# Fitting a nanobody to a helix-turn-helix protein

The surface this nanobody covers is made of helices and short loops, with hydrophobic side chains, polar groups and exposed backbone side by side. It belongs to a helix-turn-helix protein from Nocardioides, possibly just one domain of it. Every structure and every effect on binding described here comes from computation, not experiment.

Target sequence: MELTTAQARAQRAGEMARIGARVRELRKARGLTQQQLSDVVGLHRVNLNKFENGRADLGVSRVRALAGALGVGPGQLFE

Starting nanobody: QVQLQESGGGLVQPGGSLRLSCAASGTILKLHLVGWYRQAPGKERELVASINPGDNIFYAESVEGRFTISRDNVKNTLYLQMNSLKPEDTAMYYCRDFTKNSWGQGTQVTVSS

Computed backbone of the complex, before any changes:
Amino acid sequence: MELTTAQARAQRAGEMARIGARVRELRKARGLTQQQLSDVVGLHRVNLNKFENGRADLGVSRVRALAGALGVGPGQLFE
Amino acid sequence: QVQLQESGGGLVQPGGSLRLSCAASGTILKLHLVGWYRQAPGKERELVASINPGDNIFYAESVEGRFTISRDNVKNTLYLQMNSLKPEDTAMYYCRDFTKNSWGQGTQVTVSS
């Protein structure tokens, strides 16, 4: 079933918000500040902050880089 | 001003062991969150292990049970004991002082299959 443009956008936003929340949890568990994590992956801290709070989207490559920087496989971020 | 110098890398057979060292100057590792990252060719840099001033330790899932991080506060040196090495552990290994956002230049670990 094809999604409408609005439905596809909403679904992606929800999925990325879940991933952002998971990134925040893992970062805090490792004792990392947003700045420390951002420096590893080449993000501006403000953009990581928006992503963690579900207010911005990131591309697949950035999400994979975040997984590595947190010591987990990419699949760990989708659960 | 902060200098982190890694050593102990090399070529080793699968199942072998290596101990990496990171000698620090211009910073006091015991007071900071410090750890090891690695980067294989064409792959993202990944966190391997870290230790904070309270001696709380984190290990990446891929190395848990095989690697041990430790710190010698007298020598101001961070270690990574790597046992049961696998070809997928082949990478450049970097020491990081997270608090100072400082990196070493890295030491190469190659596990030949």

Numbering is sequential along each chain. At the start, the binder's framework residues Tyr37 and Leu47 hydrogen-bond to the backbone of target Ala69 and Gly68, respectively. Binder Phe58, in the CDR2 loop, rests on target Arg30, while CDR3 reaches target Leu32, Gln36 and Asp39. Each trial mutates the running best and is compared with it.

## Trial 1: asparagine 52 to lysine

Is predicted binding gained or reduced with this CDR2 mutation? Gained. Binder Asn52 has no steady contact, whereas lysine hydrogen-bonds to the backbone of target Ala29, probably thanks to its longer reach. Binder Leu33 and Leu47 also pick up packing on target Gly31 and Arg30, though Asn101 stops packing on target Asp39. Lys52 is kept.

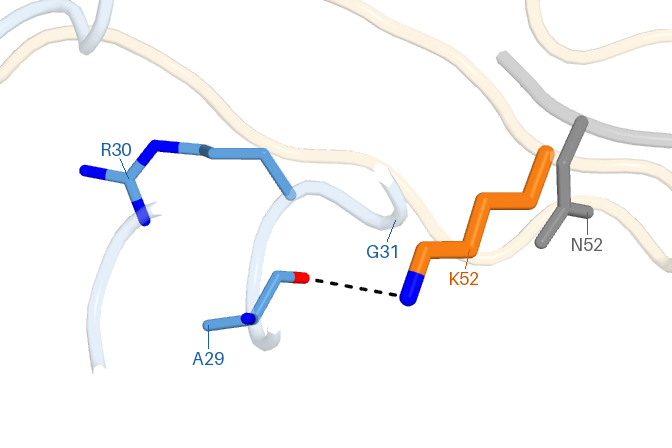
Asparagine 52 to lysine near target Ala29, Arg30 and Gly31, with the old side chain gray, the new orange and the target blue. In every panel, a dashed line is a polar contact in that particular model; the description keeps to bonds found in a majority of the models.

## Trial 2: arginine 96 to phenylalanine, phenylalanine 98 to methionine

How does this CDR3 pair look for predicted binding? Poor; it deteriorates. Binder Arg96 and Phe98 both hydrogen-bond to target Gln36, and Phe98 packs on target Leu32. The variant has no reliable pose. Losing the arginine's bond or the ring's packing could be responsible, and both mutations are dropped.

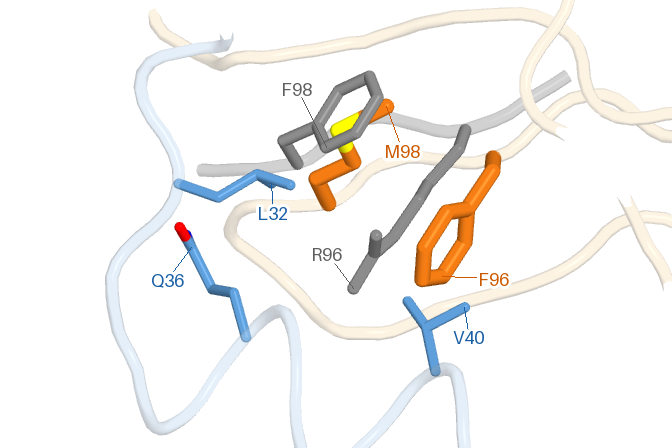
Arginine 96 to phenylalanine and phenylalanine 98 to methionine, near target Leu32, Gln36 and Val40.

## Trial 3: leucine 33 to phenylalanine, asparagine 101 to glycine

Does the prediction sort this variant as stronger, weaker or unchanged? Stronger. In CDR1, binder Leu33 packs only on target Gly31; phenylalanine also covers Leu32, a plausible hydrophobic gain. Glycine in CDR3 gives up Asn101's hydrogen bond to target Asp39. Other contacts rearrange, with binder Lys52 now bonding to target Gly31's backbone. Both mutations carry forward, their shares unresolved.

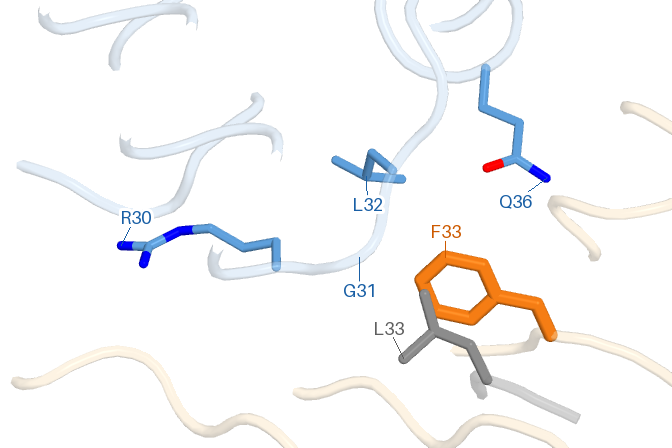
Leucine 33 to phenylalanine beside target Arg30, Gly31, Leu32 and Gln36.

## Trial 4: leucine 31 to serine, lysine 52 to asparagine

Would these mutations help or hurt the modelled interaction? Hurt, badly. Binder position 31, in CDR1, has no steady contact either way, but Asn52 loses the lysine's bond to target Gly31's backbone. That agrees with trial 1, although serine may contribute. Neither stays.

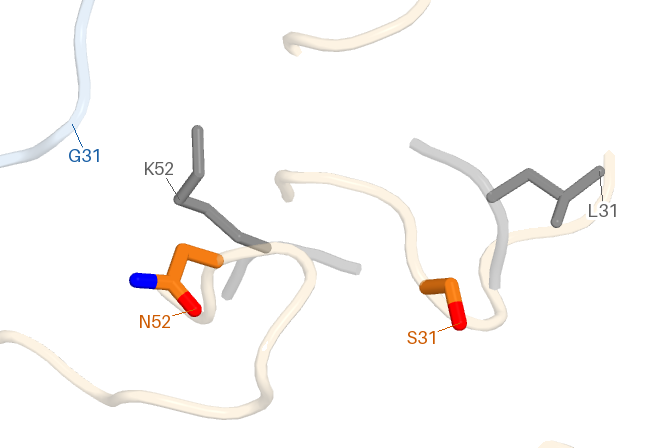
Leucine 31 to serine and lysine 52 to asparagine, with target Gly31.

## Trial 5: phenylalanine 98 to leucine, threonine 99 to proline

How would you describe the predicted impact on binding? Strongly negative, most likely. Binder Phe98 packs on target Leu32, Gln36 and Val40, while Thr99 only grazes Gln36. No dependable pose remains. Leucine may cover too little surface, or proline may distort CDR3. The pair is discarded.

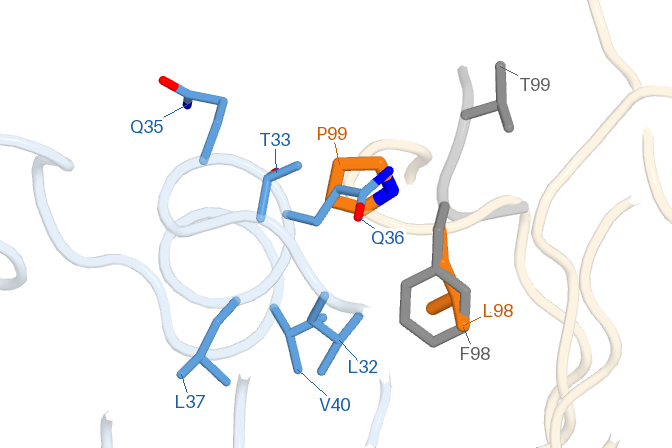
Phenylalanine 98 to leucine and threonine 99 to proline, overlaid on the earlier pose near target Leu32, Gln36 and Val40.

## Trial 6: leucine 31 to isoleucine, arginine 96 to lysine

Is computed binding gained or reduced here? Gained. Binder position 31 still has no steady contact. Arg96 brushes target Gln36, Asp39 and Val40; lysine brushes only Val40. Any benefit may be indirect: binder Glu46 gains packing on target Gly68, and Lys52 trades target Gly31 for Ala29 and Arg30, though Phe98 stops packing on target Gln36. Both mutations are kept.

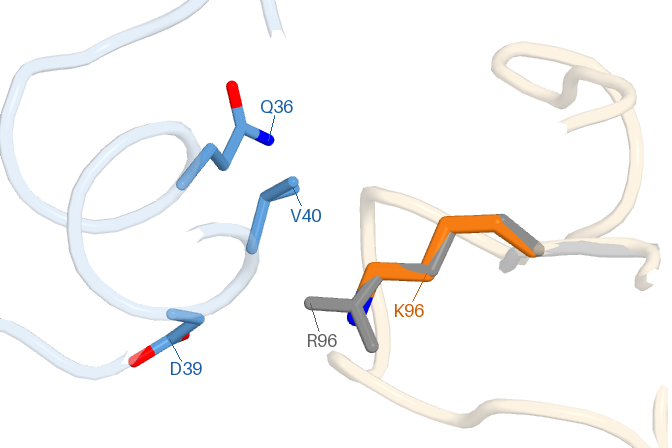
Arginine 96 to lysine near target Gln36, Asp39 and Val40.

## Trial 7: glycine 54 to aspartate, threonine 99 to serine

How do these mutations look for predicted binding? Very poor, with no trustworthy pose. In the running best, Gly54 of CDR2 has no steady contact and Thr99 just skims target Gln36, so the contacts do not explain the drop. The pair is rejected.

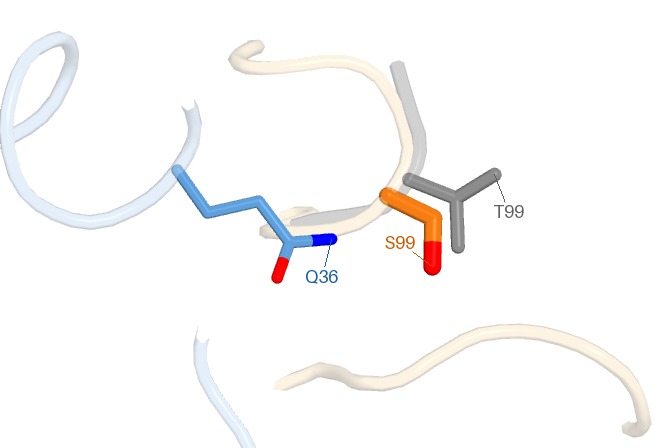
Threonine 99 to serine, overlaid on the earlier pose beside target Gln36.

## Trial 8: phenylalanine 98 to aspartate

Stronger binder, weaker binder or no change: which is predicted? Much weaker. Binder Phe98 packs on target Leu32 and Val40, and its backbone bonds to Gln36. Aspartate yields no reliable pose, presumably because a small, charged group cannot replace a ring against hydrophobic side chains. Phe98 stays.

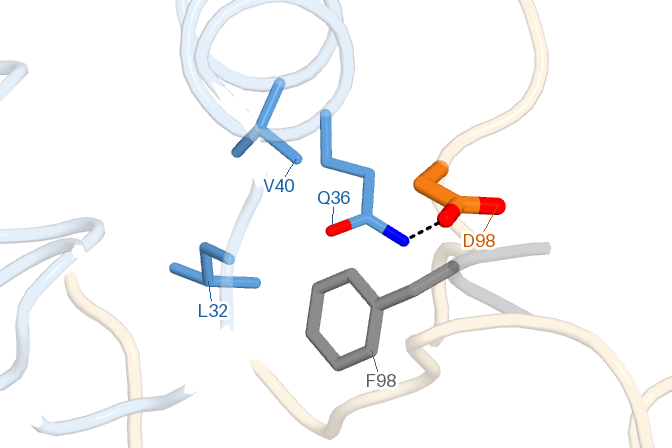
Phenylalanine 98 to aspartate near target Leu32, Gln36 and Val40.

## Trial 9: phenylalanine 58 to arginine, threonine 99 to valine

Would this pair be expected to help or hurt binding? Hurt, severely, leaving the pose uncertain. Binder Phe58 lies against target Arg30 and Gly71, where arginine might meet charge repulsion. Valine also removes Thr99's hydroxyl near target Gln36, so the cause is ambiguous. Neither is kept.

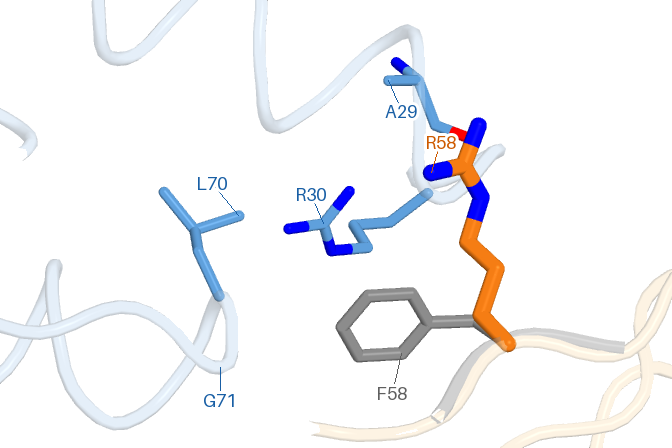
Phenylalanine 58 to arginine, overlaid on the earlier pose near target Arg30 and Gly71.

## Trial 10: proline 53 to serine, threonine 99 to serine

What impact do these serines have on modelled binding? Negligible, most likely. Binder position 53, in CDR2, remains without steady contact, and Ser99 grazes target Gln36 as threonine does. Binder Lys52 shifts back to target Gly31, and Phe98 regains packing on Gln36. Serine 99 is thus tolerable in this pairing, but the running best stands.

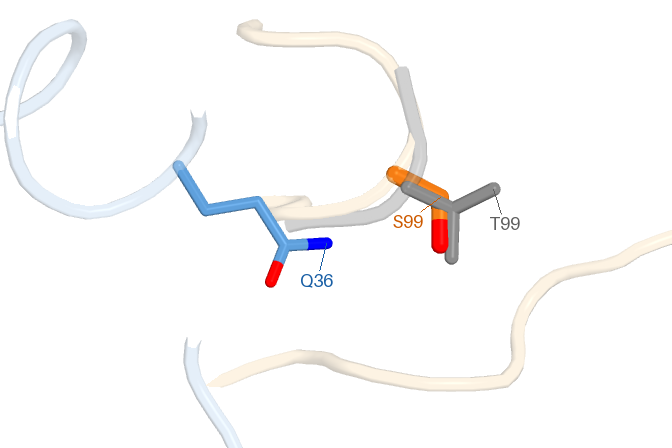
Threonine 99 to serine beside target Gln36.

## Trial 11: lysine 52 to arginine

Is predicted binding gained or reduced with arginine? Sharply reduced. Binder Lys52 bonds to target Ala29's backbone and packs on Arg30; arginine gives no credible pose. The charge is the same, so its bulkier, flat tip may fit poorly. Lysine remains.

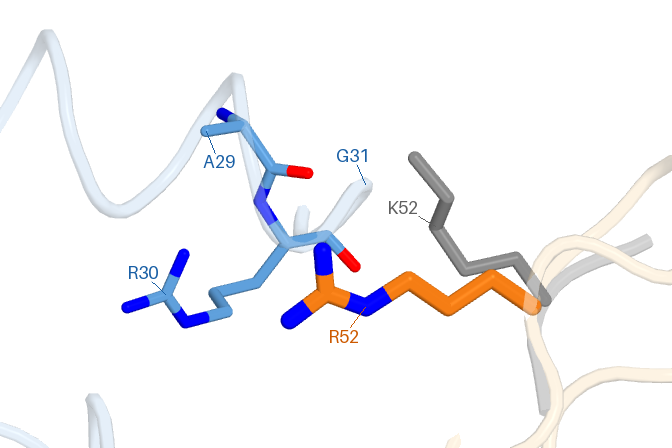
Lysine 52 to arginine, overlaid on the earlier pose near target Ala29, Arg30 and Gly31.

## Trial 12: phenylalanine 33 to tyrosine, phenylalanine 58 to tyrosine

How do two added hydroxyls look for computed binding? Poor; it deteriorates greatly. Both binder rings still pack on the target. Tyr33 adds a hydrogen bond to target Arg30's backbone, and Tyr58 bonds to Arg30 and Gly71's backbone. However, binder Lys52 loses target Ala29 and Arg30. The new bonds may not repay that loss or the cost of stripping water from the hydroxyls. Both phenylalanines stay.

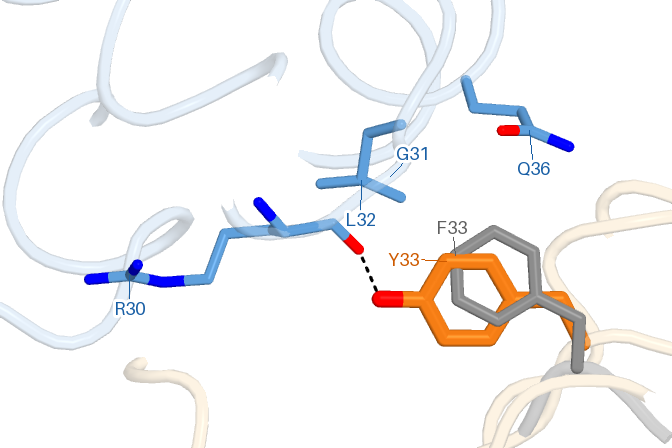
Phenylalanine 33 to tyrosine near target Arg30, Gly31, Leu32 and Gln36.

## Trial 13: phenylalanine 33 to lysine, threonine 99 to isoleucine

Is this a stronger, weaker or unchanged binder in the prediction? Far weaker, with no settled pose. Binder Phe33 covers target Gly31, Leu32 and Gln36, which a flexible, charged chain probably does poorly. Isoleucine's added bulk near target Gln36 may matter too. Both are dropped.

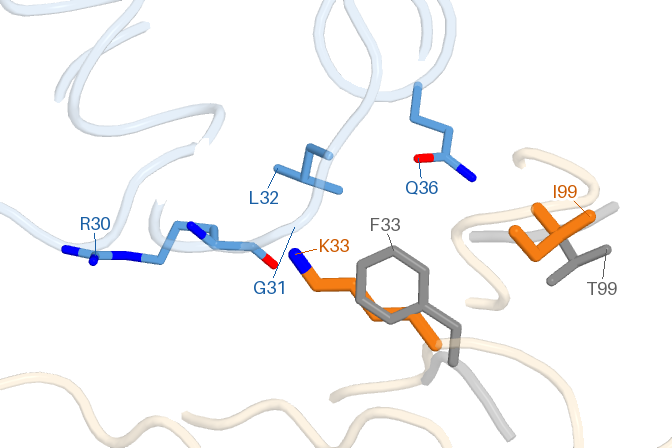
Phenylalanine 33 to lysine and threonine 99 to isoleucine, overlaid on the earlier pose near target Gly31, Leu32 and Gln36.

## Trial 14: phenylalanine 33 to glycine, phenylalanine 58 to valine

Would smaller residues help or hurt the predicted interaction? Hurt, heavily. The binder gives up one ring on target Gly31, Leu32 and Gln36 and another on Arg30 and Gly71, and no convincing pose emerges. Lost packing is the likely cause, at either site or both. The running best is unchanged.

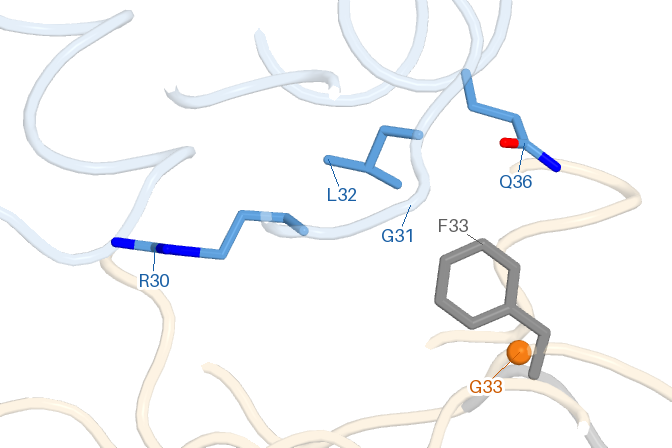
Phenylalanine 33 to glycine, overlaid on the earlier pose near target Gly31, Leu32 and Gln36.

## Trial 15: glycine 54 to aspartate, lysine 100 to threonine

How would you describe the effect on computed binding? Positive, most likely. Neither binder position, in CDR2 or CDR3, holds a steady contact before or after, so contacts offer no explanation. Asp54 also appears in trial 7, with the opposite result, suggesting that its companion mutation matters. Both mutations carry forward.

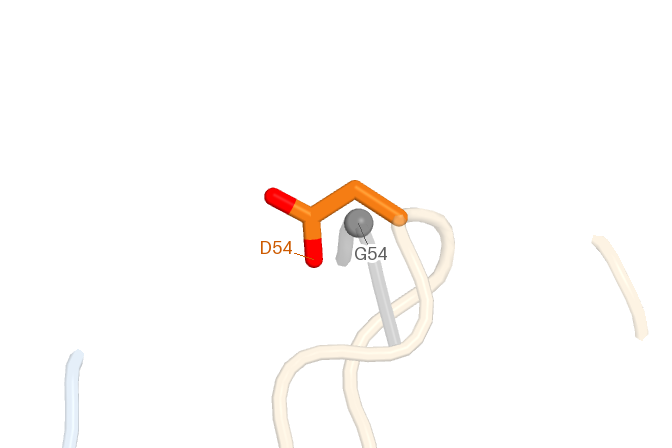
Glycine 54 to aspartate, with no target residue close enough to draw.

## Trial 16: phenylalanine 58 to leucine, glycine 101 to leucine

Is modelled binding gained or reduced with these leucines? Greatly reduced, and the pose is unreliable. One removes the binder's flat ring from target Arg30; the other adds bulk where Gly101 skims target Asp39. Either could spoil the fit, and neither is retained.

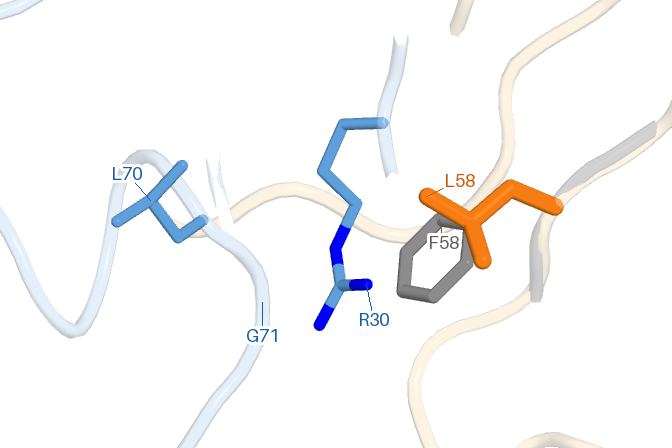
Phenylalanine 58 to leucine, overlaid on the earlier pose near target Arg30, Leu70 and Gly71.

## Trial 17: phenylalanine 58 to leucine, phenylalanine 98 to tryptophan

How does this combination look for predicted binding? Very poor, again without a dependable pose. Tryptophan may be too large for Phe98's place against target Leu32, Gln36 and Val40, but the binder also loses its ring on target Arg30, so tryptophan cannot be judged alone. Both are discarded.

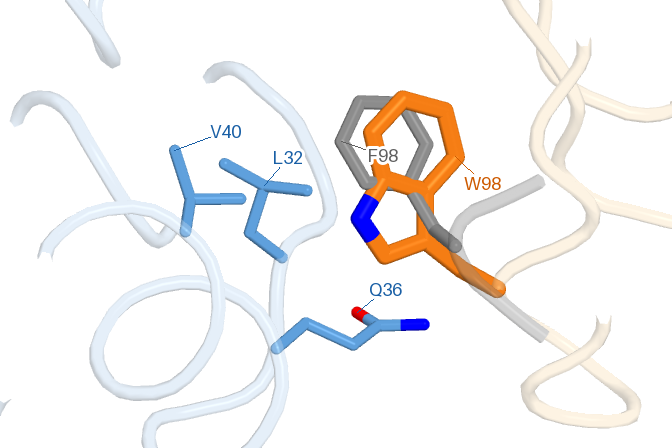
Phenylalanine 98 to tryptophan near target Leu32, Gln36 and Val40.

## Trial 18: phenylalanine 98 to alanine

Where does the prediction put alanine: stronger, weaker or no change? Much weaker, with no firm pose. A methyl group cannot span target Leu32, Gln36 and Val40 as binder Phe98 does. Since alanine adds no charge, the ring's packing itself appears to matter. Phe98 stays.

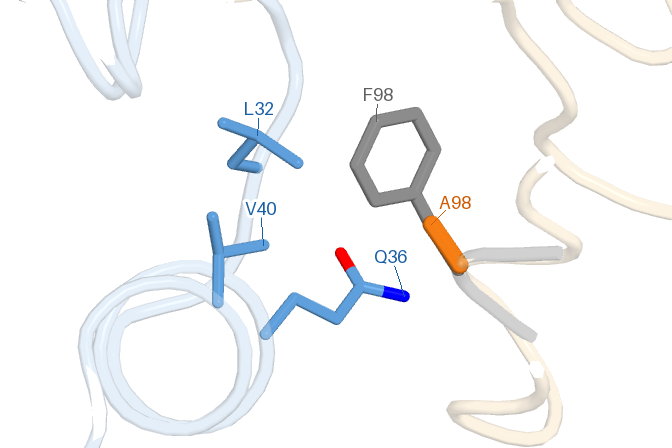
Phenylalanine 98 to alanine, overlaid on the earlier pose near target Leu32, Gln36 and Val40.

## Trial 19: lysine 52 to arginine

Would arginine help or hurt predicted binding in the current running best? Hurt, considerably. Binder Lys52 now only brushes target Arg30 and Gly31, while arginine grazes Val41 instead, suggesting a shifted pose. Lysine is retained.

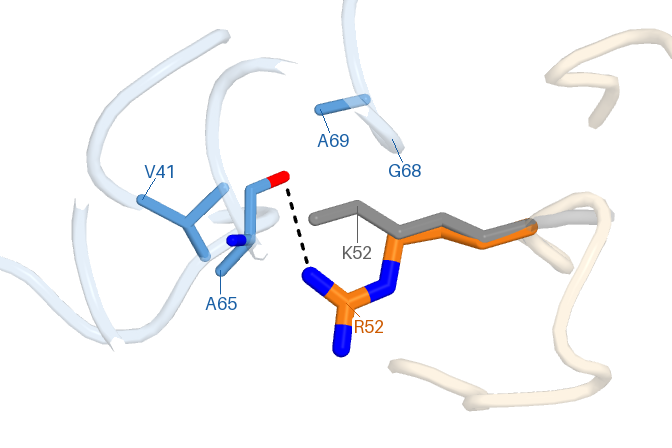
Lysine 52 to arginine, with the old binder overlaid on the new pose near target Val41, Ala65, Gly68 and Ala69.

## The resulting design

The best design comes from trial 15. It carries Ile31, Phe33, Lys52, Asp54, Lys96, Thr100 and Gly101, has a confidently modelled interface, and is predicted to bind far better than the start.

Final nanobody: QVQLQESGGGLVQPGGSLRLSCAASGTILKIHFVGWYRQAPGKERELVASIKPDDNIFYAESVEGRFTISRDNVKNTLYLQMNSLKPEDTAMYYCKDFTTGSWGQGTQVTVSS

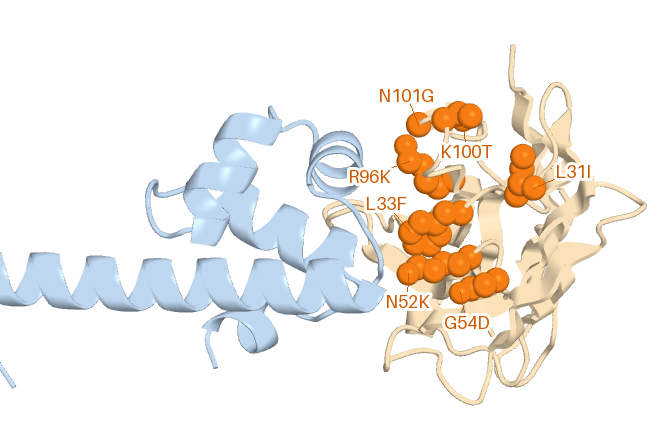
The final complex, with the target pale blue, the binder pale orange and side chains that differ from the start as orange spheres.

## What this target wants

The predictions favor phenylalanine at binder position 98, against target Leu32, Gln36 and Val40. They also favor it at 33, over target Gly31 and Leu32, and at 58, on target Arg30, though those two are tested only in paired mutations. Lysine is preferred at 52, despite its light final contacts, and Lys96 ends in a salt bridge with target Asp39.

The unmutated framework supplies the rest: binder Tyr37 and Leu47 bond to the backbone of target Ala69 and Gly68, Tyr37 and Trp103 cover target Val40, and Glu44 and Glu46 pack along the target's Arg64 to Gly68 stretch.

The predictions argue against shrinking or charging the three phenylalanines, turning 33 and 58 into tyrosines together, or placing arginine at 52. Here, extra hydrogen bonds or a conserved charge do not guarantee better predicted binding.